The binder covered a surface of the LytTR family transcriptional regulator DNA-binding domain-containing protein from Paenibacillus that ran from a group of strands onto a neighbouring helix, mixing nonpolar patches with charged side chains. Both the structures and the changes in binding described here came from a computational model that assessed predicted interfaces, and nothing was measured.

Target sequence: MPKITVVKKISRTEFELVEIDEVDDVLYVCVREGLLHFQTHDGLFKQISTLEEQQRYTEKLGYVKVERGYLVNMTQAESYDPKQHTIDFGEGVPKVAVSKPFRANVPENIHLRKCQVSFNVLNGLR

Starting design, a minibinder of 65 residues: NEDEELYRKFQRKYRRNRRIIRRLSAKIGSGRGSDDDIEALVYAIAFARNAPSYARRFRRLIREQ

Predicted complex (target, then binder):
Amino acid sequence: MPKITVVKKISRTEFELVEIDEVDDVLYVCVREGLLHFQTHDGLFKQISTLEEQQRYTEKLGYVKVERGYLVNMTQAESYDPKQHTIDFGEGVPKVAVSKPFRANVPENIHLRKCQVSFNVLNGLR
Amino acid sequence: NEDEELYRKFQRKYRRNRRIIRRLSAKIGSGRGSDDDIEALVYAIAFARNAPSYARRFRRLIREQ
Repeated sequence: MPKITVVKKISRTEFELVEIDEVDDVLYVCVREGLLHFQTHDGLFKQISTLEEQQRYTEKLGYVKVERGYLVNMTQAESYDPKQHTIDFGEGVPKVAVSKPFRANVPENIHLRKCQVSFNVLNGLR
Repeated sequence: NEDEELYRKFQRKYRRNRRIIRRLSAKIGSGRGSDDDIEALVYAIAFARNAPSYARRFRRLIREQ
């Protein structure tokens, strides 16, 4: 099961241990201040681990490395902007930029979905 | 190989984590713990809860080598 226990900080002395699903709940993981940050639609959660370890833990779960400090759960990505090289997860969640060395890691089907949305004339280009 | 090295690093981290939990639990339980000690203990407990799953994932990765 791809469930992990992570930490939500309530205050200086109050914390919550939360179980989240790495496939269903997590949008992306990044490194800040020596901790992994797990971005979800319900907030940001933290854990002691390295990005290298997390990458190996999630290798078969649809995660791709898009930057030295970022892993994206591509199963949760809504679209990819091929001009800006940004991954969008929907309203209220920061977009994630894909740096040049990692652009080949982004699945082509996400790119095609972005290009095909809402345009009857452009849809005819297939 | 890289997966074996990562597993050894995980094992060292796990052993260190057990020591941290023991030390901080005693310190906090005796009334000597700081706010930072409480936070560190919480993160160590979270890691300990994940350790069986992490170990299974590493063993699988190494076996697939």

The binder's second helix supplied most of the contacts, reaching from Ile4, Thr5, Val7 and Phe15 on the target's strands to Tyr57 on its helix. The first helix faced the target's Glu52, Glu53 and Arg56. Each trial placed one mutation in the incumbent, the best design up to that point, and was judged against it.

The first trial, p.Tyr43Asp, produced a large predicted loss of affinity. In the binder's second helix, Tyr43 had rested against the target's Val7, Leu35, Lys46, Gln47 and Ile48, whereas the aspartate variant could not be placed on the target with confidence. A short, charged side chain probably could neither fill the space left by the ring nor tolerate its partly nonpolar surroundings.

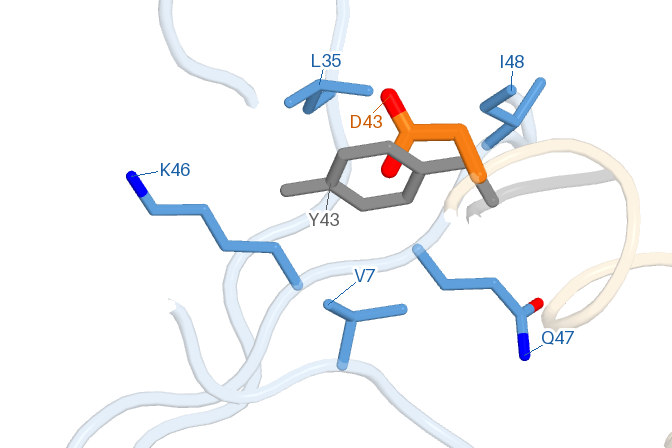
The p.Tyr43Asp variant is laid onto the earlier pose beside target Val7, Leu35, Lys46, Gln47 and Ile48, with the old side chain gray, the new one orange and target residues blue. Each close-up shows one of several predicted models, with close polar atoms joined by dashes; the text counts only contacts that most of the models share.

In trial 2, p.Ile45Val was predicted to be neutral. Isoleucine and valine alike only grazed the target's Leu17, so removing a carbon probably sacrificed little buried surface. Binder Arg57 also stopped packing against target Tyr57, at no evident cost. The starting design remained the incumbent.

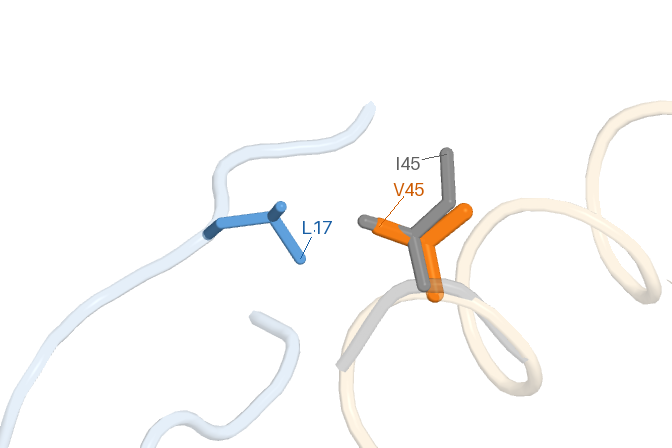
The p.Ile45Val site is shown with target Leu17.

Predicted affinity held steady with p.Asp35Gly in trial 3. The binder's aspartate had formed a salt bridge with Arg12 and leaned on Thr13 in a target loop, while glycine merely brushed Arg12. Either the ion pair was worth little, as exposed ones often are, or new packing between binder Ile38 and target Phe15 made up for it. The mutation was not kept.

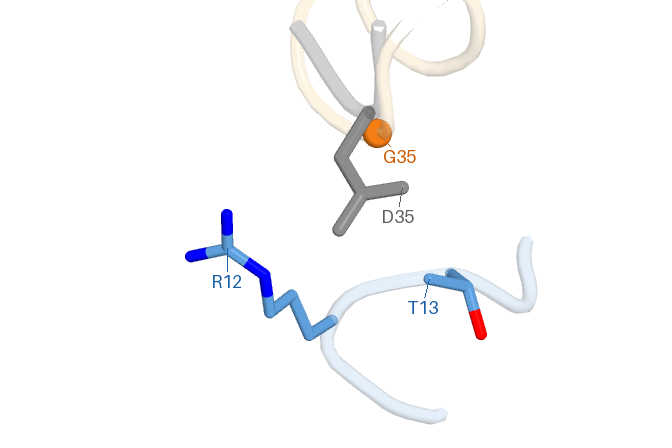
Target Arg12 and Thr13 appear beside p.Asp35Gly.

Trial 4 introduced p.Asn50Leu, and predicted affinity fell sharply. The binder's Asn50 had packed against target Ile4 and Thr5 and hydrogen-bonded to the Thr5 backbone. Leucine, whose side chain cannot make that bond, lay against Thr5, Val6 and Leu17 in a shifted pose. Binder Lys13 lost its salt bridge to target Glu53, and binder Asp36 replaced Asp35 as the partner of target Arg12. The asparagine probably helped fix the helix in register along the strand.

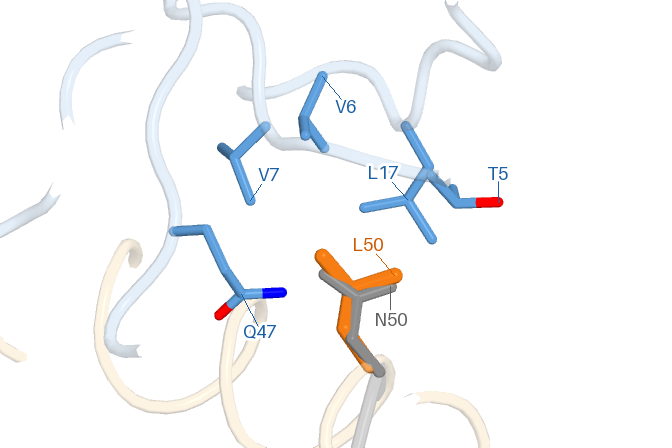
For p.Asn50Leu, the old binder is laid onto the new pose near target Thr5, Val6, Val7, Leu17 and Gln47.

With p.Lys13Leu, trial 5 gave a much poorer predicted binder. Lys13, in the binder's first helix, had formed a salt bridge with the target's Glu53, and with leucine there no reliable binding arrangement emerged. A long, positively charged side chain seemed to be needed to secure this helix against an acidic part of the target.

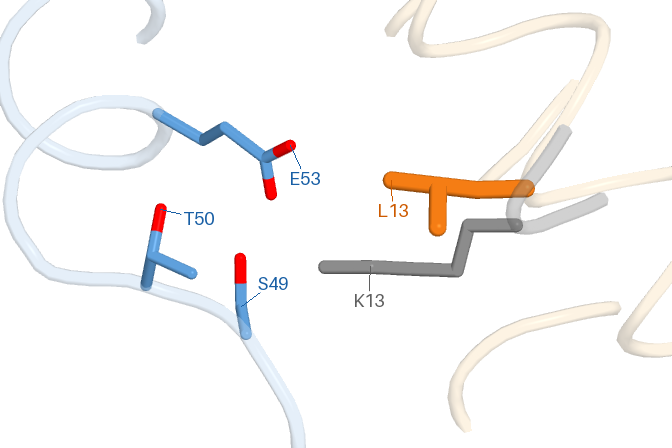
The view of p.Lys13Leu includes target Ser49, Thr50 and Glu53.

Trial 6, p.Asp3Leu, brought a predicted gain. Near the start of the first helix, the aspartate's salt bridge with target Arg56 gave way to leucine packing against the same residue. Arginine has a hydrocarbon stem as well as a charged tip, and covering it may have been worth more than pairing with it. New contacts also appeared along the second helix, where binder Ile38, Val42 and Ala46 met target Phe15, Leu17 and Thr5, respectively. This variant became the incumbent.

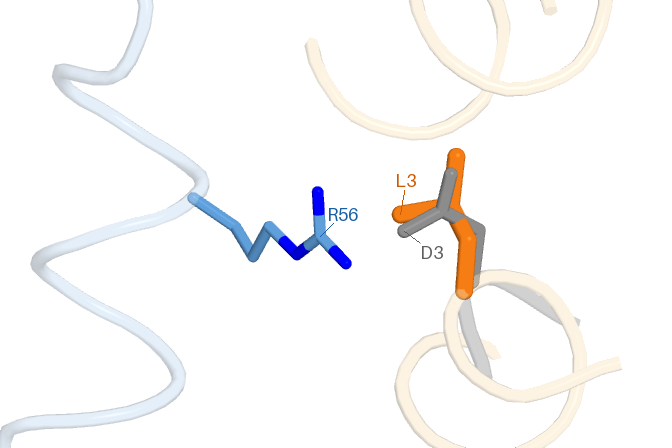
The p.Asp3Leu site is drawn with target Arg56.

A large predicted loss followed p.Arg57Trp in trial 7. The binder's Arg57, late in the second helix, had formed a salt bridge with target Glu22, hydrogen-bonded to the backbone of target Tyr57 and packed against that tyrosine. Tryptophan kept only the packing. Binder Arg49 gained contact with target Leu17, but binder Val42, Leu61 and Glu64 parted from target Leu17, Arg56 and Lys60, respectively. A rigid, uncharged ring apparently could not stand in for arginine's flexible polar reach.

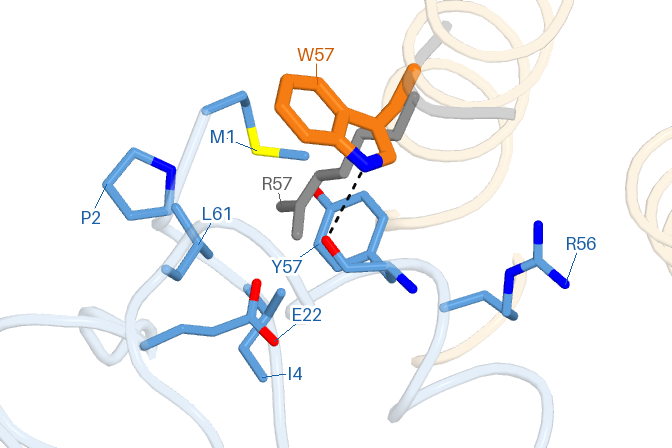
Target Met1, Glu22, Arg56 and Tyr57 are among the residues drawn around p.Arg57Trp.

In trial 8, p.Glu5Arg left predicted affinity essentially unchanged. The glutamate in the binder's first helix had no consistent partner on the target, and arginine added a salt bridge to target Glu52. The attraction may have been offset by the cost of ordering a flexible side chain and displacing water. Glu5 was retained.

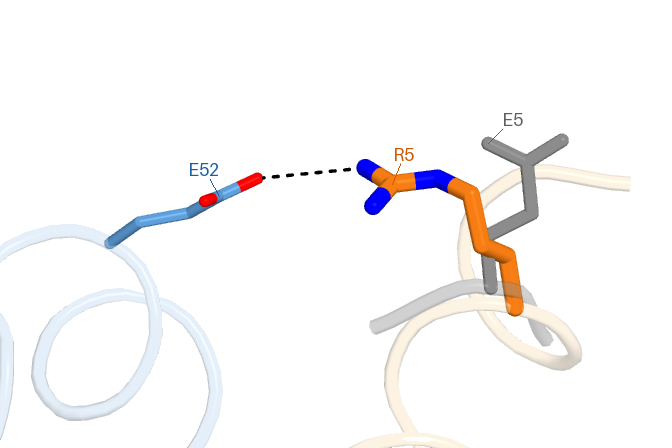
The p.Glu5Arg site is shown with target Glu52.

The mutation in trial 9, p.Ala46Val, was predicted to be deleterious. The binder's alanine had sat against target Thr5, and valine extended this contact to Val7 and Leu17. However, binder Ile38 lost target Phe15 and binder Val42 lost target Leu17. The branched side chain may have propped the helix away from the strands, gaining local contact at its neighbours' expense.

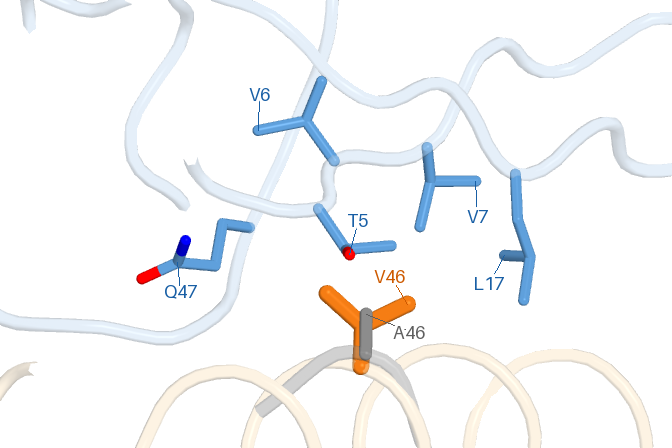
Target Thr5, Val6, Val7, Leu17 and Gln47 surround p.Ala46Val.

Predicted affinity rose with p.Phe58Leu in trial 10. Both side chains packed against the target's Tyr57, and the only change recorded elsewhere was that binder Leu6 left target Glu52. The contacts did not explain the improvement, although leucine may have fitted the tyrosine more comfortably or favored the helix. The incumbent now carried both p.Asp3Leu and p.Phe58Leu.

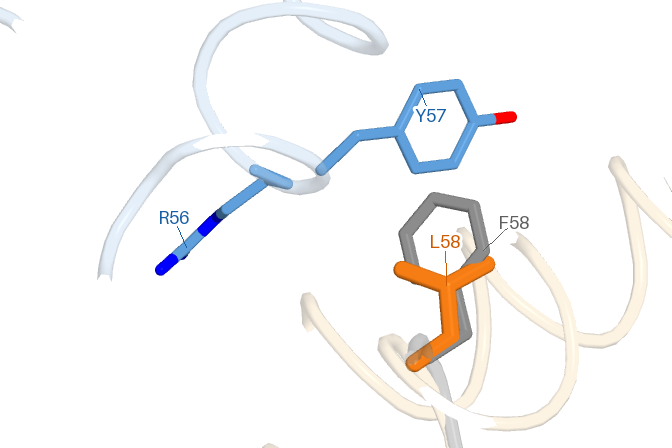
The p.Phe58Leu site appears with target Arg56 and Tyr57.

Trial 11, p.Ile45Phe, gave neither a predicted gain nor a loss, and was not adopted. The larger ring made only glancing contact with target Leu17, just as isoleucine and valine had. Tolerance of both smaller and larger side chains suggested that binder position 45 lay at the rim of the interface.

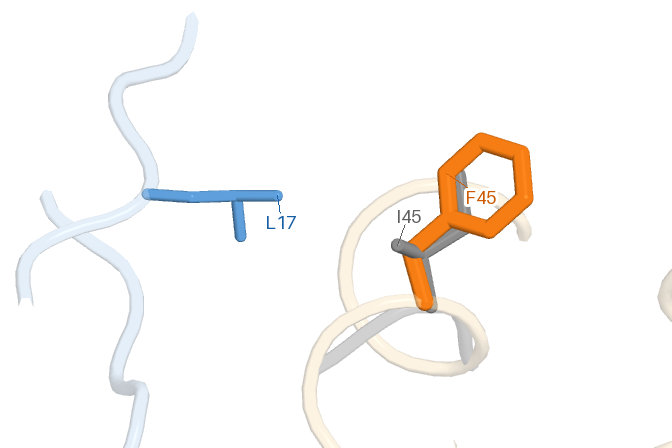
Target Leu17 is drawn beside p.Ile45Phe.

In trial 12, p.Ile38Arg was predicted to be neutral. The binder's Ile38 had packed against target Phe15, whereas arginine found no lasting partner, and binder Asp35 also slipped off target Thr13. These contacts were evidently dispensable, perhaps because binder Glu39 and Val42 still covered Phe15. The incumbent stood.

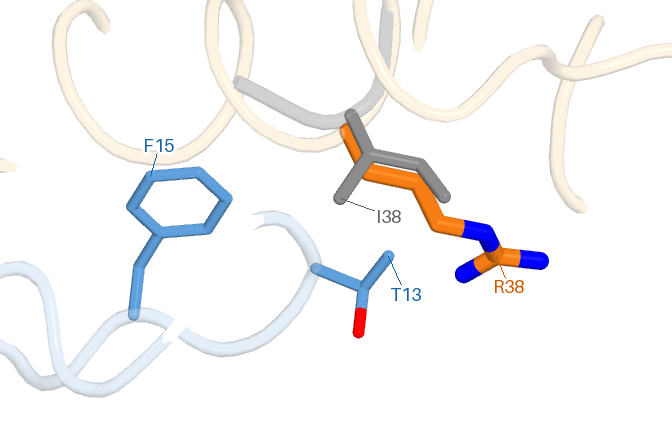
The view of p.Ile38Arg includes target Thr13 and Phe15.

Trial 13 tested p.Ile38Leu, which made no appreciable difference to predicted affinity. Leucine preserved the contact with target Phe15 and added Thr13, while binder Glu39 gained packing against target Lys9. Since neither removing nor extending its contacts had mattered, position 38 probably contributed little, and isoleucine stayed.

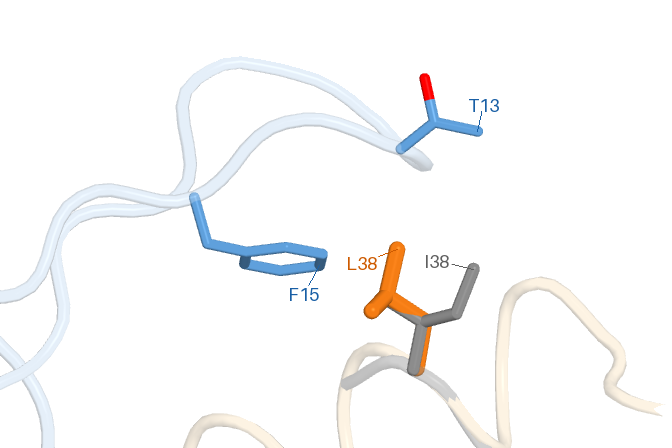
The p.Ile38Leu site is shown with target Thr13 and Phe15.

Predicted affinity fell with p.Arg57Leu in trial 14. In this incumbent, the binder's Arg57 hydrogen-bonded to the backbones of both Met1 and Tyr57 of the target, besides pairing with Glu22. Leucine still packed against the tyrosine but made none of these polar interactions, and binder Leu61 lost target Arg56. Nonpolar contact alone again seemed insufficient here.

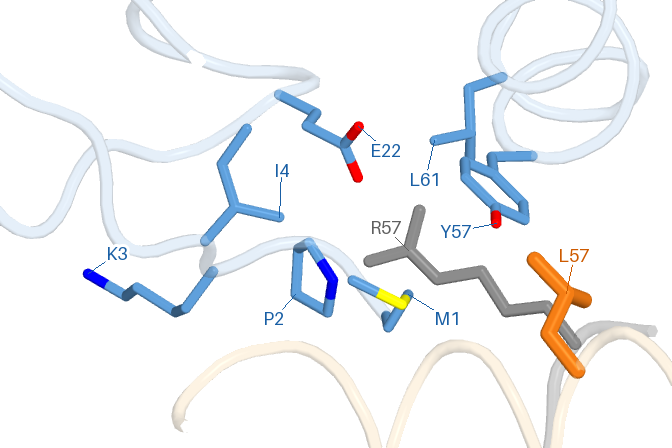
Target Met1, Ile4, Glu22 and Tyr57 are among the residues drawn around p.Arg57Leu.

Trial 15 returned to p.Arg57Trp, now alongside Leu58, and yielded a far poorer predicted binder. Tryptophan lay against target Arg56 and Tyr57, but the salt bridge and backbone hydrogen bonds were gone. Binder Val42, Ala46 and Leu61 also lost their contacts with target Leu17, Thr5 and Arg56, respectively. The penalty exceeded that of leucine, suggesting that bulk compounded the loss of polar partners.

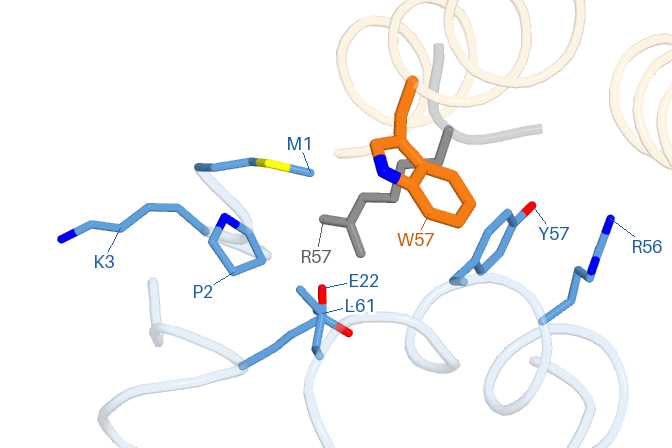
The p.Arg57Trp site is shown with target residues including Met1, Glu22, Arg56 and Tyr57.

The charge reversal p.Glu39Lys, in trial 16, was predicted to be neutral. It removed the binder's salt bridge with target Lys9 but preserved packing against target Phe15. Either side chain could lay its methylene groups on the ring while turning its charge toward water, which may explain the tolerance. Glu39 remained in the incumbent.

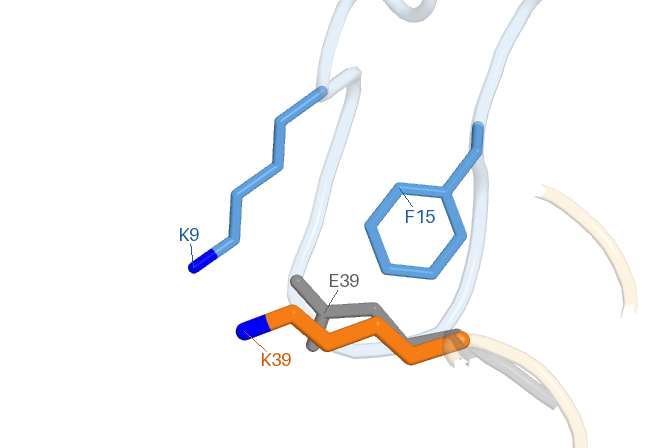
Target Lys9 and Phe15 appear beside p.Glu39Lys.

In trial 17, p.Tyr54Val caused a steep fall in predicted affinity. The binder's Tyr54 had bridged the target's strands and helix, packing against Ile4 and Tyr57 and hydrogen-bonding to Gln47. Valine reached only Tyr57, and binder Val42, Ala46 and Leu61 each lost contact with a target partner. The ring's reach and the hydroxyl may both have mattered, but this mutation removed them together.

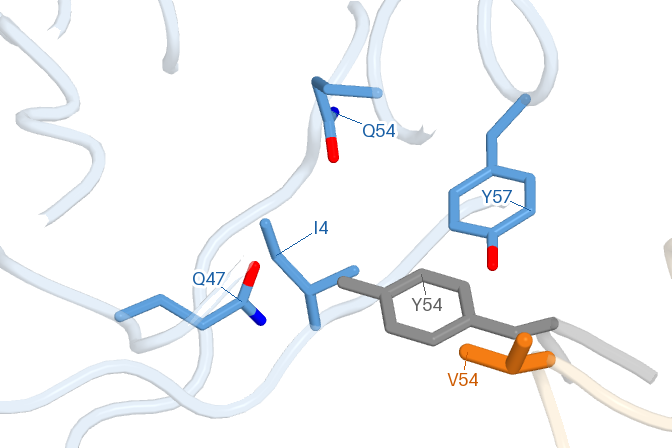
Target Ile4, Gln47, Gln54 and Tyr57 surround p.Tyr54Val.

Trial 18, p.Lys13Arg, left predicted affinity about where it had been. Arginine maintained the salt bridge to target Glu53 and added hydrogen bonds to target Ser49 and the backbone of target Ile48, without displacing the incumbent. Set beside the leucine variant, this suggested that positive charge was the important feature at binder position 13.

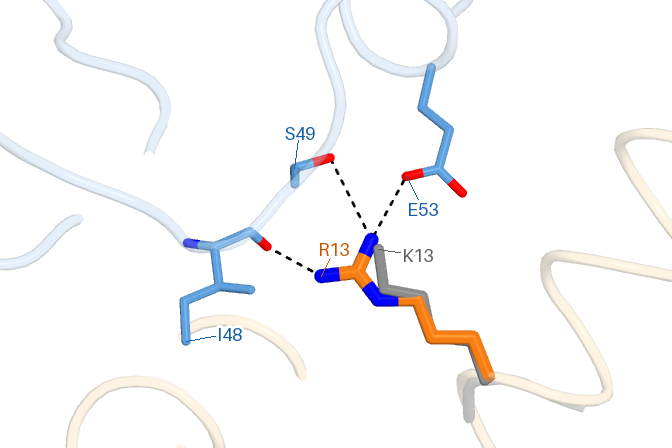
The p.Lys13Arg site is drawn with target Ile48, Ser49 and Glu53.

The best design overall combined p.Asp3Leu and p.Phe58Leu. It was a far better predicted binder than the starting design, and its interface was modelled with confidence.

Final design: NELEELYRKFQRKYRRNRRIIRRLSAKIGSGRGSDDDIEALVYAIAFARNAPSYARRLRRLIREQ

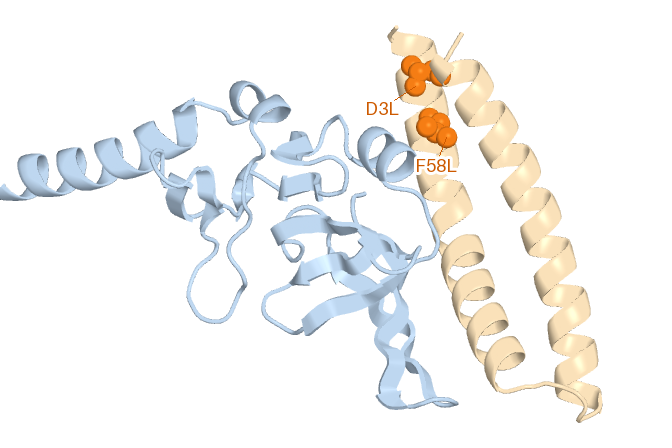
The whole final complex is shown with the target pale blue, the binder pale orange and the side chains changed by p.Asp3Leu and p.Phe58Leu as orange spheres.

Taken together, the predictions favored a binder anchored by large aromatic side chains and well-placed polar groups. Binder Tyr43 covered the patch around target Val7, Leu35 and Ile48, and binder Tyr54 spanned target Ile4, Gln47 and Tyr57. Binder Asn50 hydrogen-bonded to the target's Thr5 backbone, while binder Arg57 engaged target Glu22 and nearby backbone groups. Position 13 called for lysine or arginine opposite target Glu53. Around these anchors, the predictions preferred leucine at position 3 against target Arg56, leucine at 58 against target Tyr57, and a small alanine at 46 over target Thr5. Binder positions 5, 35, 38, 39 and 45 accepted the changes tried without predicted benefit. The changes to avoid were shortening either tyrosine, crowding position 46, and putting hydrophobic side chains in place of the polar ones at 13, 50 and 57.